# Computed effects of side-chain replacements in a helical minibinder against RimM

Target, bacterial ribosome maturation factor RimM (possibly one domain of it): MGNADPDSYVLLGRVSGLYGVGGWVKVFSHTQPRENILNYSSWYLREGDRWVRHSLLKGRRHGKAVVAFLEGCDDRDEARALIGADIAITREQLPRPEPGEYYWSDLIGLEVKTVGGKPLGRVDHLMETGANDVLVVAGERERLIPFVDEVVTGVDLEGGCLTVDWDPEF
Starting binder, an 86-residue minibinder: MSKEERIEKIRKAVEDFANKFEKYIKKAAESGEDLREIQKEAFKEFSKEQEKKFKDEEERHYFLFFMAQAEYEAAKLIEELEEKKR

Predicted complex (target, then binder):
């Protein structure tokens, strides 16, 4: 049964486009700072139903984006085939987070409560967007909560809870 | 102008932007442009301009709410457009 179990992979980003003609790709990174995705020498890309390992050969921040050159991705046609692929690492590659740090994947399933204590549901996923990424919360109804510091005021992974400064009627 | 009228103006501004974005992104998909980068640039610029206009935090909260809906729908549309190109 290989390593297809979603719980064994930590999503770190997505191949978002091409960079140049030599097989470089643009990457939308889920790390903070965004270039921290480059600290991992092996990336797993979602290709069909499988995670395929690629060595990170070169990479750098380029403006708001990250650009990378991957083993086995030598020209524009090979790079184009990877556009849209999720980028992950294994949990064994993760450094242990400091208290107060977390990965997006660690937020899945947490209970979401307002600062006033009203439960809103559980985190279903985070969605990459433009201005502010979106926390998608499944409860009595789906709620879309901007994933920004002024709204997401607390993350308690051990207690299984995420706190938002958000009107429960939204 | 009343508070309710100001909030409705914010909602309408987001709706109008989202409709324009939808038309633009469909065209951009046909020409092979970087749709995710376009979303980032467009929504950030719109958000920056709108934030200059709020009178208080309540208007900002409604703006964030309307924008979360618009951002989510835009991201879903881009996913669909990217799948069609594969």
């Amino acid at each position: 049964m290989g390593n297809a179990d979603p719980d064994s992979y930590v999503l770190l980003g997505r191949v978002s486009g091409l960079y140049g003609v030599g097989g470089w790709v643009k990457v939308f990174s889920h790390t903070q700072p965004r270039e921290n995705i480059l600290n991992y020498s092996s990336w797993y890309l979602r290709e069909g139903d499988r995670w395929v390992r690629h060595s990170l050969l070169k990479g750098r921040r380029h403006g708001k984006a990250v650009v990378a050159f991957l083993e086995g991705c030598d020209d524009r046609d090979e790079a184009r085939a990877l556009i849209g692929a999720d980028i992950a690492i294994t949990r064994e590659q993760l450094p242990r987070p400091e208290p107060g740090e977390y990965y997006w994947s660690d937020l899945i399933g947490l209970e979401v409560k307002t600062v006033g204590g009203k439960p809103l549901g559980r985190v279903d996923h985070l969605m990459e967007t433009g201005a502010n990424d979106v926390l998608v919360v499944a409860g009595e109804r789906e709620r879309l909560i901007p994933f920004v510091d002024e709204v997401v005021t607390g993350v308690d992974l051990e207690g299984g809870c995420l706190t938002v400064d958000w009107d429960p009627e939204f | 102008m009343s508070k309710e009228e100001r909030i409705e103006k914010i909602r309408k501004a987001v709706e109008d932007f989202a409709n324009k974005f939808e038309k633009y992104i469909k065209k951009a998909a046909e020409s092979g442009e970087d749709l995710r980068e376009i979303q980032k640039e467009a929504f950030k610029e719109f958000s920056k301009e709108q934030e200059k206009k709020f009178k208080d935090e309540e208007e900002r909260h409604y703006f964030l709410f309307f924008m979360a809906q618009a951002e989510y729908e835009a991201a879903k549309l881009i996913e669909e457009l990217e799948e069609k190109k594969r």

The binder met the target through its helices 2 and 3. On helix 3, binder Leu64 and Phe65 lay against target Trp166, with Phe65 and Tyr62 also against Phe170. Binder Ala68, Tyr72 and Ala75 covered target Met127, Val136 and Leu144, and binder Arg60 formed a salt bridge with target Glu150. Binder Glu71 and helix 2 residues Gln39, Lys40, Phe43 and Lys44 lined the target loop Thr129 to Asn132. Structures and outcomes alike were computed: a structure prediction model's interface score, not an assay, decided each result.

## 1. Alanine 75 to methionine

Computationally, the binder carrying alanine 75 to methionine on helix 3 bound comparably to the parent sequence, which was retained. Met75 kept the contact with target Met127. Elsewhere, binder Gln39 gained a hydrogen bond to the Gly130 backbone, but contacts from Gln39, Lys44 and Glu71 to the 129–131 loop were lost. The longer nonpolar side chain probably added little.

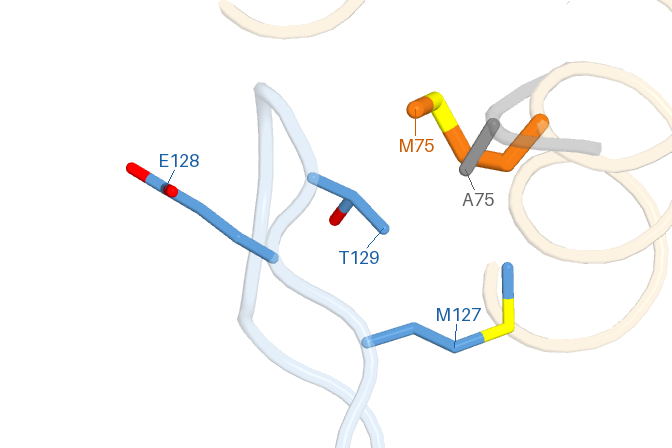
Close-up of alanine 75 to methionine, with the old side chain gray, the new one orange and target Met127, Glu128 and Thr129 blue. Throughout, dashed lines are the polar contacts of just the one model drawn; the text follows the consensus of the predictions, so the two can differ.

## 2. Glutamate 57 to lysine, histidine 61 to methionine, tyrosine 72 to valine

For the mutant with glutamate 57 to lysine, histidine 61 to methionine and tyrosine 72 to valine, all on helix 3, predicted target binding was enhanced. It became the parent sequence. Glu57 had no steady partner, whereas Lys57 formed a salt bridge with target Asp165. His61 had only grazed Phe170; Met61 rested on Val151. Val72 kept Met127 and Leu144 and exchanged Val136 for Val134. Opposite charges probably favored Lys57, but the three contributions were not separated.

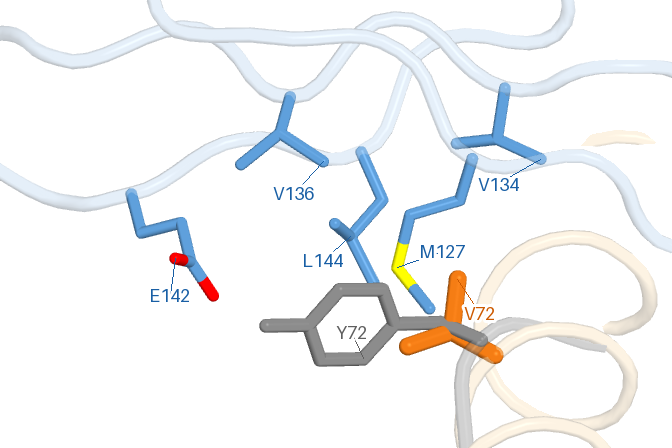
Close-up of tyrosine 72 to valine, with target Met127, Val134, Val136, Glu142 and Leu144.

## 3. Glutamine 39 to valine, leucine 64 to lysine, valine 72 to alanine

The variant with glutamine 39 to valine, leucine 64 to lysine and valine 72 to alanine was likely to bind the target less avidly than the parent sequence, which was retained. Lys64 gained a salt bridge with target Glu150 but gave up Trp166. Ala72 kept only Met127 of three nonpolar contacts, and Val39 had little hold on Thr129. Lost nonpolar contact is a plausible cause, though the replacements were not tested apart.

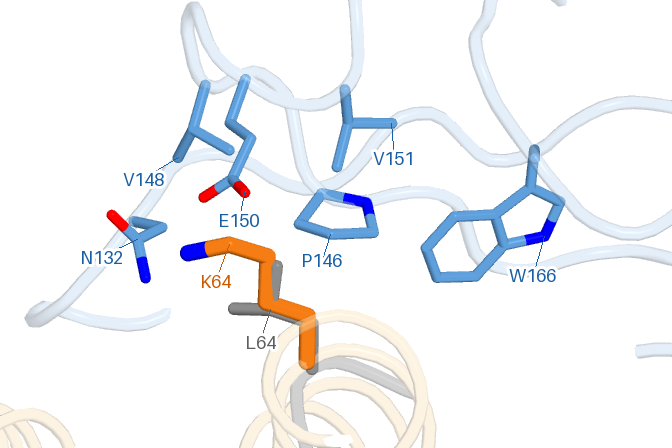
Close-up of leucine 64 to lysine, with target Asn132, Pro146, Val148, Glu150, Val151 and Trp166.

## 4. Tyrosine 62 to arginine

Were the binder to take on tyrosine 62 to arginine on helix 3, the predicted result would be no change in binding. The parent sequence stood. Both side chains lay against target Phe170. Arginine's long side chain could presumably cover that ring about as well as tyrosine did.

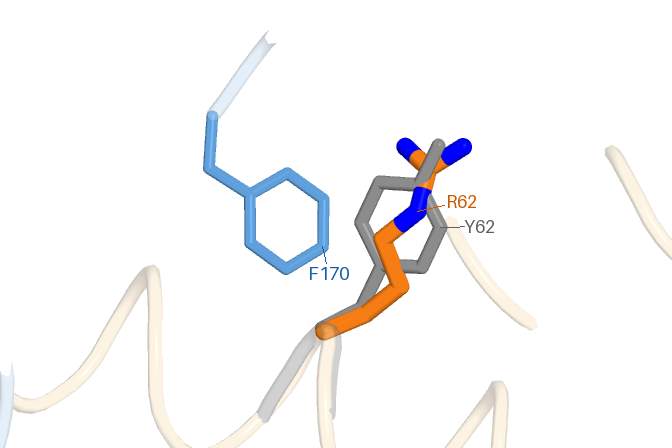
Close-up of tyrosine 62 to arginine, the old binder laid onto the new pose, with target Phe170.

## 5. Lysine 57 to arginine, methionine 61 to isoleucine, phenylalanine 65 to leucine

Computationally, the binder carrying lysine 57 to arginine, methionine 61 to isoleucine and phenylalanine 65 to leucine bound unfavorably compared with the parent sequence, which was kept. Arg57 held target Asp165 and added a salt bridge and a backbone-directed hydrogen bond at Glu150. Ile61 moved from Val151 to Phe170. Leu65 still met Trp166 and Phe170, but without an aromatic ring, which may have weakened that contact. The shares of the three replacements remained unknown.

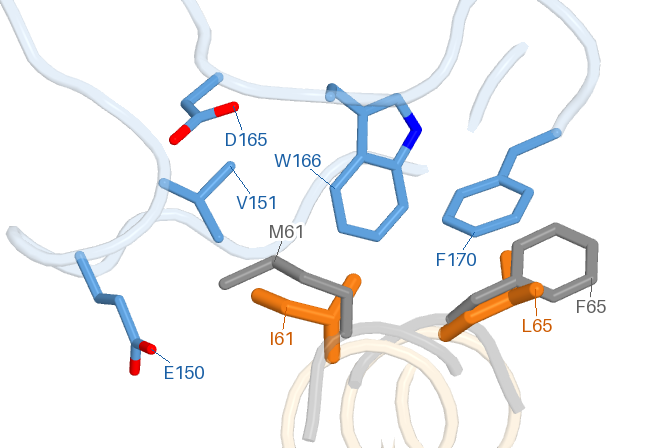
Close-up of methionine 61 to isoleucine and phenylalanine 65 to leucine, with target Glu150, Val151, Asp165, Trp166 and Phe170.

## 6. Glutamine 69 to arginine

For the mutant with glutamine 69 to arginine on helix 3, predicted target binding was preserved, and the parent sequence did not change. Gln69 had made only slight contact with target Leu144. Arg69 covered that leucine more fully but came close to target Arg141. The gain in contact and the repulsion between like charges may have offset each other.

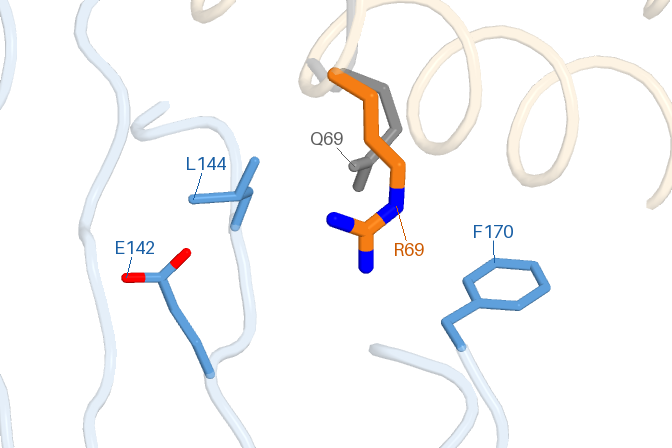
Close-up of glutamine 69 to arginine, with target Glu142, Leu144 and Phe170.

## 7. Lysine 40 to histidine, tyrosine 62 to glutamate, glutamate 71 to leucine

The variant with lysine 40 to histidine, tyrosine 62 to glutamate and glutamate 71 to leucine was likely to bind the target far less avidly than the parent sequence, which was retained. His40 lost a salt bridge with target Glu128, though it bonded to the Gly130 backbone. Glu62 still touched Phe170. Leu71 gave up Glu71's hydrogen bonds to the Gly130 and Ala131 backbone. Binder Glu51 also came near target Glu150, a probable repulsion, but the large loss could not be assigned to any one replacement.

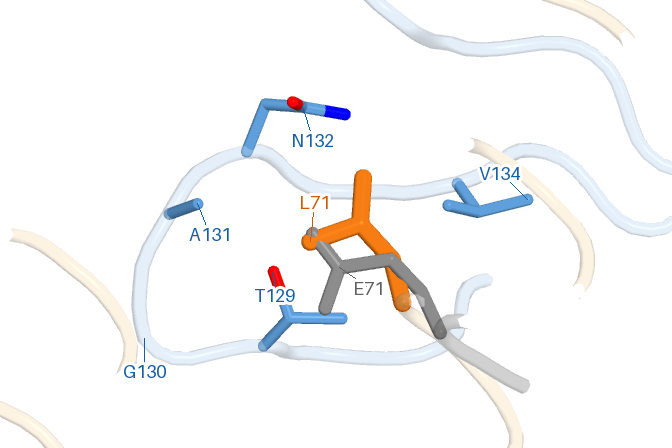
Close-up of glutamate 71 to leucine, with target Thr129, Gly130, Ala131, Asn132 and Val134.

## 8. Arginine 36 to lysine

Were the binder to take on arginine 36 to lysine on helix 2, the predicted result would be no change in binding. The parent sequence stayed in place. Arg36 had only brushed target Glu128, and Lys36 found no steady partner. The positive charge was conserved and little contact was at stake, which probably explains the tolerance.

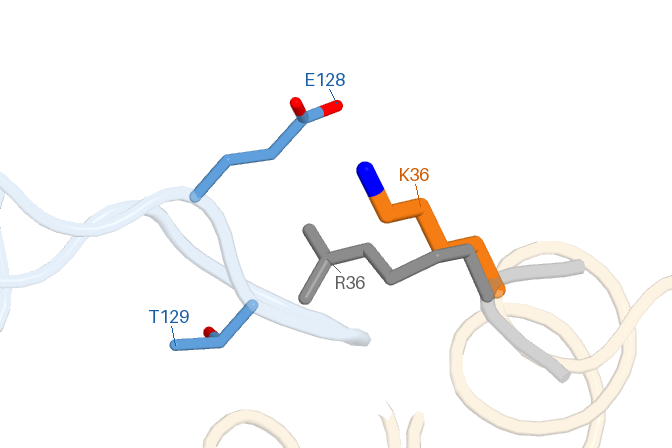
Close-up of arginine 36 to lysine, with target Glu128 and Thr129.

## 9. Phenylalanine 65 to histidine, valine 72 to tyrosine, alanine 75 to methionine

Computationally, the binder carrying phenylalanine 65 to histidine, valine 72 to tyrosine and alanine 75 to methionine bound comparably to the parent sequence, which remained in use. His65 kept target Trp166 and Phe170, perhaps because it is also aromatic. Tyr72 lost Val134 but gained a hydrogen bond to Glu142. Met75 made only light contacts. Several contacts to the 130–131 loop disappeared, so opposing effects within the set cannot be excluded.

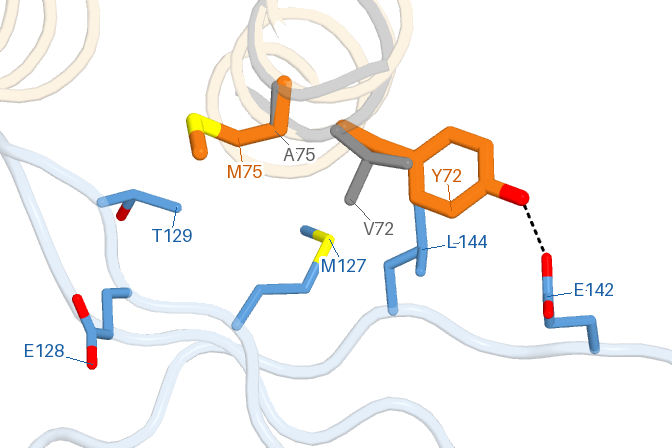
Close-up of valine 72 to tyrosine and alanine 75 to methionine, the old binder laid onto the new pose, with target Met127, Glu128, Thr129, Glu142 and Leu144.

## 10. Phenylalanine 65 to valine

For the mutant with phenylalanine 65 to valine on helix 3, predicted target binding was diminished, and the parent sequence was retained. Val65 still reached target Trp166 and Phe170, and binder Met61 newly touched both. The likely reason is that valine, small and not aromatic, covered the two target rings less well than phenylalanine.

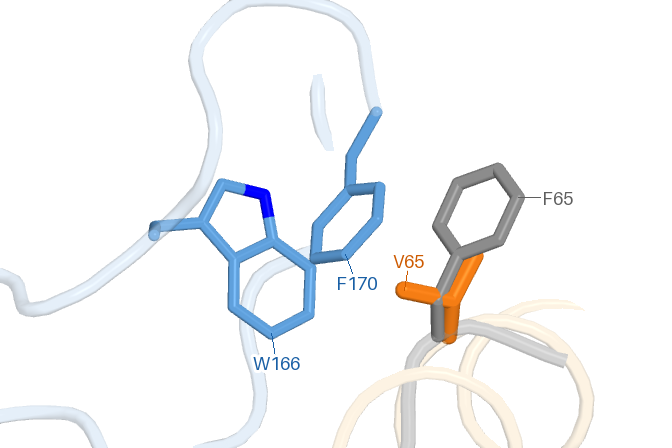
Close-up of phenylalanine 65 to valine, with target Trp166 and Phe170.

## 11. Glutamine 39 to methionine, lysine 40 to leucine, leucine 64 to phenylalanine

The variant with glutamine 39 to methionine, lysine 40 to leucine and leucine 64 to phenylalanine was likely to bind the target less avidly than the parent sequence, which was kept. Phe64 added target Val148 and Val151 to its contacts with Glu150 and Trp166. Met39 lost Gly130, and Leu40 could not keep Lys40's salt bridge with Glu128. That lost charge pairing may have mattered, but the set did not isolate it.

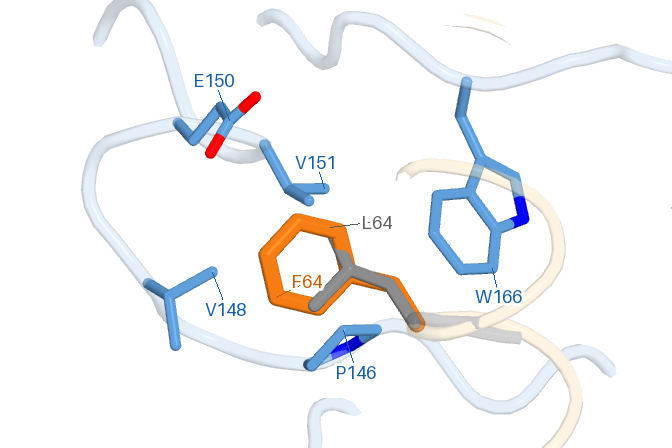
Close-up of leucine 64 to phenylalanine, the old binder laid onto the new pose, with target Pro146, Val148, Glu150, Val151 and Trp166.

## 12. Methionine 61 to glutamine

Were the binder to take on methionine 61 to glutamine on helix 3, the predicted result would be no change in binding. The parent sequence stood. Met61 had rested on target Val151, while Gln61 lay against Phe170. One contact replaced another, so this position probably does not depend on a purely nonpolar side chain.

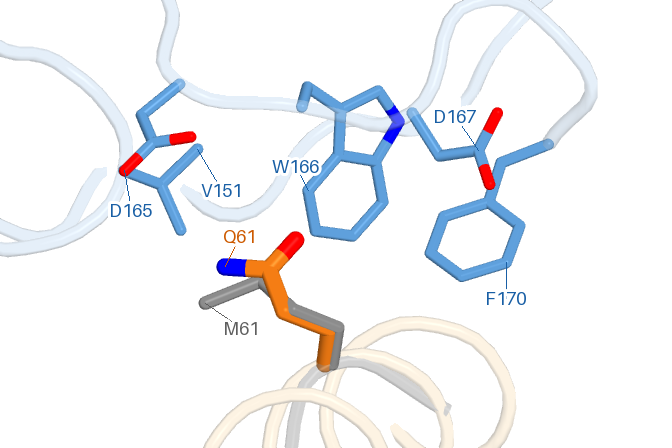
Close-up of methionine 61 to glutamine, the old binder laid onto the new pose, with target Val151, Asp165, Trp166, Asp167 and Phe170.

## 13. Arginine 36 to leucine, lysine 44 to valine, tyrosine 62 to leucine

Computationally, the binder carrying arginine 36 to leucine, lysine 44 to valine and tyrosine 62 to leucine bound unfavorably compared with the parent sequence, which was retained. Val44 still touched target Ala131 and Leu62 still touched Phe170, while Leu36 lost a marginal contact with Glu128. These small changes do not explain the result. Removing two positive charges from helix 2 may have contributed.

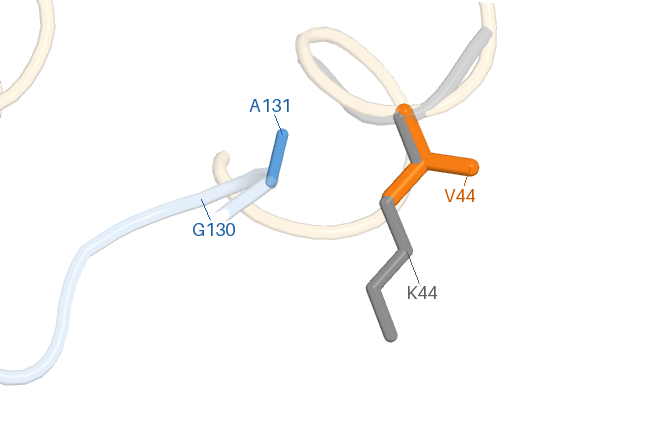
Close-up of lysine 44 to valine, the old binder laid onto the new pose, with target Gly130 and Ala131.

## 14. Methionine 61 to glutamine, tyrosine 62 to glutamine, valine 72 to isoleucine

For the mutant with methionine 61 to glutamine, tyrosine 62 to glutamine and valine 72 to isoleucine, predicted target binding was diminished, and the parent sequence did not change. Gln61 and Gln62 both lay on target Phe170. Ile72 lost Leu144, as did binder Ala68. Since glutamine 61 alone had been neutral, the loss probably came from the other two replacements or from the combination.

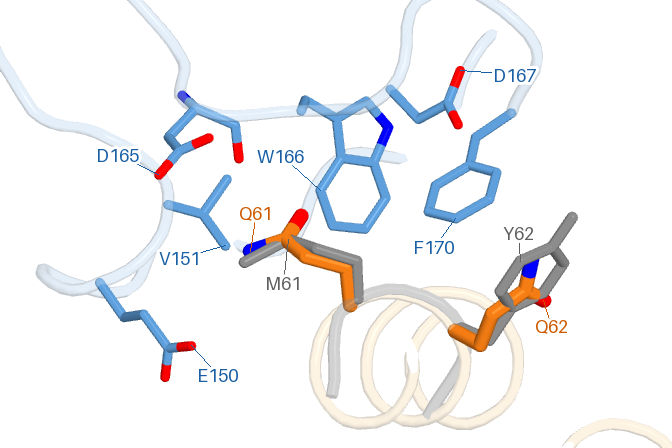
Close-up of methionine 61 to glutamine and tyrosine 62 to glutamine, the old binder laid onto the new pose, with target Glu150, Val151, Asp165, Trp166, Asp167 and Phe170.

## 15. Glutamate 71 to glycine

The variant with glutamate 71 to glycine on helix 3 was likely to bind the target more avidly than the parent sequence, and it became the new parent. Glu71 had touched target residues 129–131 and bonded to the Gly130 and Ala131 backbone; Gly71 made only a faint contact with Thr129. The contact list does not explain the gain. Relief from burying a charged side chain is one possibility.

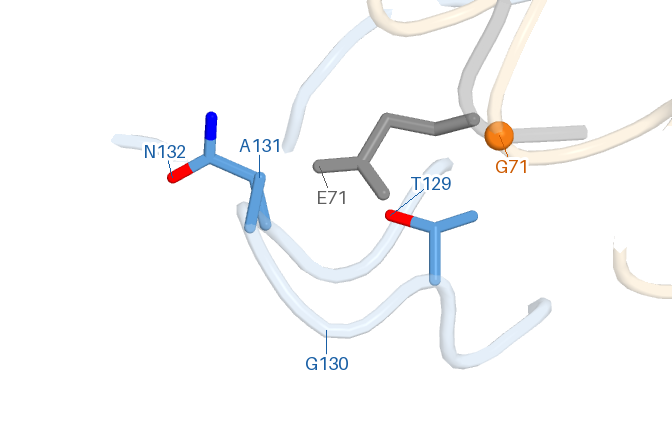
Close-up of glutamate 71 to glycine, with target Thr129, Gly130, Ala131 and Asn132.

## 16. Valine 72 to tryptophan

Were the binder to take on valine 72 to tryptophan on helix 3, the predicted result would be a loss of binding. The parent sequence was kept. Trp72 held target Met127 and Leu144 but lost Val134. A salt bridge between binder Lys40 and target Glu128 did not compensate. Tryptophan was probably too bulky to fit as well as valine.

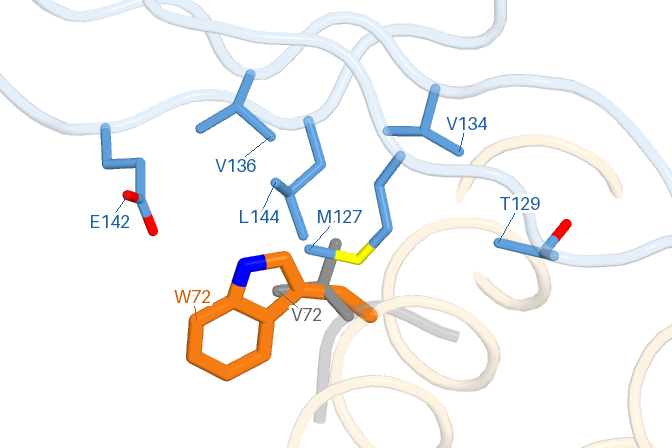
Close-up of valine 72 to tryptophan, with target Met127, Thr129, Val134, Val136, Glu142 and Leu144.

## 17. Glutamine 39 to serine

Computationally, the binder carrying glutamine 39 to serine on helix 2 bound favorably compared with the parent sequence, and it became the new parent. Gln39 had contacted target Thr129 and bonded to its backbone; Ser39 only skimmed Gly130, and binder Lys40 lost Gly130 too. Fewer contacts do not account for the gain, although a short polar side chain may be less costly to place here.

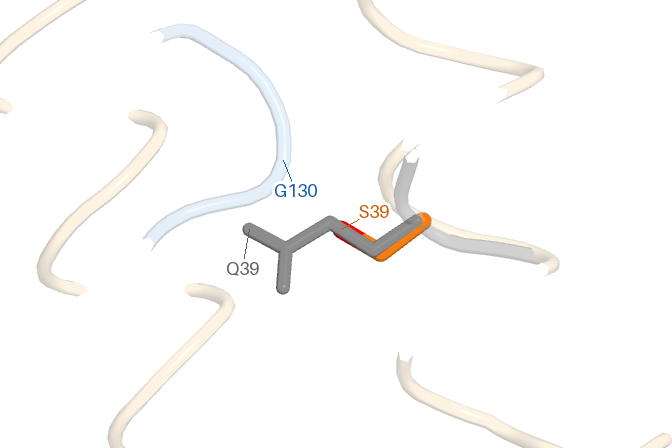
Close-up of glutamine 39 to serine, the old binder laid onto the new pose, with target Gly130.

## 18. Glutamate 37 to histidine

For the mutant with glutamate 37 to histidine on helix 2, predicted target binding was preserved, and the parent sequence was retained. Glu37 had come only marginally near target Arg34 and Lys64, and His37 had no steady contact. The original charge attraction was probably too weak to matter.

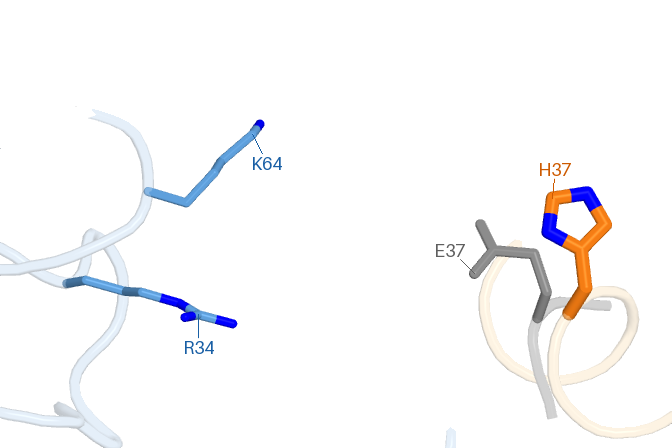
Close-up of glutamate 37 to histidine, with target Arg34 and Lys64.

## Final design and what the target wants

The overall best design was the mutant from section 17, which carried serine 39, lysine 57, methionine 61, glycine 71 and valine 72. It was predicted to bind far better than the starting binder, with a confidently modelled interface.

Final binder: MSKEERIEKIRKAVEDFANKFEKYIKKAAESGEDLREISKEAFKEFSKEQEKKFKDKEERMYFLFFMAQAGVEAAKLIEELEEKKR

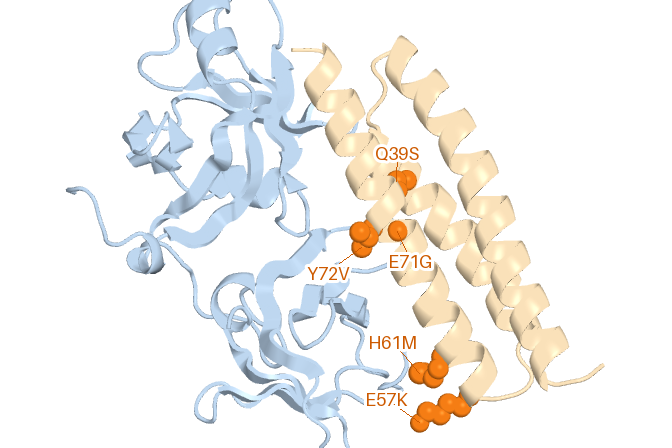
The whole final complex, target pale blue and binder pale orange, with the side chains that differ from the start as orange spheres.

The predictions favored a helix 3 that matches the target's nonpolar patches and places charges at its edges. Position 65 faced target Trp166 and Phe170 and favored an aromatic side chain: valine alone was worse, leucine appeared in a losing set, and histidine was tolerated within a neutral one. Position 72, against Met127, Val134 and Leu144, favored valine. Tryptophan was worse, alanine and isoleucine occurred only in losing sets, and tyrosine was tolerated in a neutral one.

Lysine 57 opposite target Asp165 and arginine 60 opposite Glu150 supplied matching charges, although arginine 60 was never varied and the benefit of lysine 57 was not isolated. Near the 129–131 loop, small residues were favored at 39 and 71, even at the cost of contacts. Larger nonpolar residues there appeared only in losing sets.

Positions 36, 37, 61, 62, 69 and 75 each tolerated at least one single replacement. At 62, however, glutamate, leucine and glutamine appeared only in losing sets. Leucine 64 is best kept provisionally, since lysine and phenylalanine there were tested only in losing sets. The same caution applies to removing the positive charges at 40 and 44.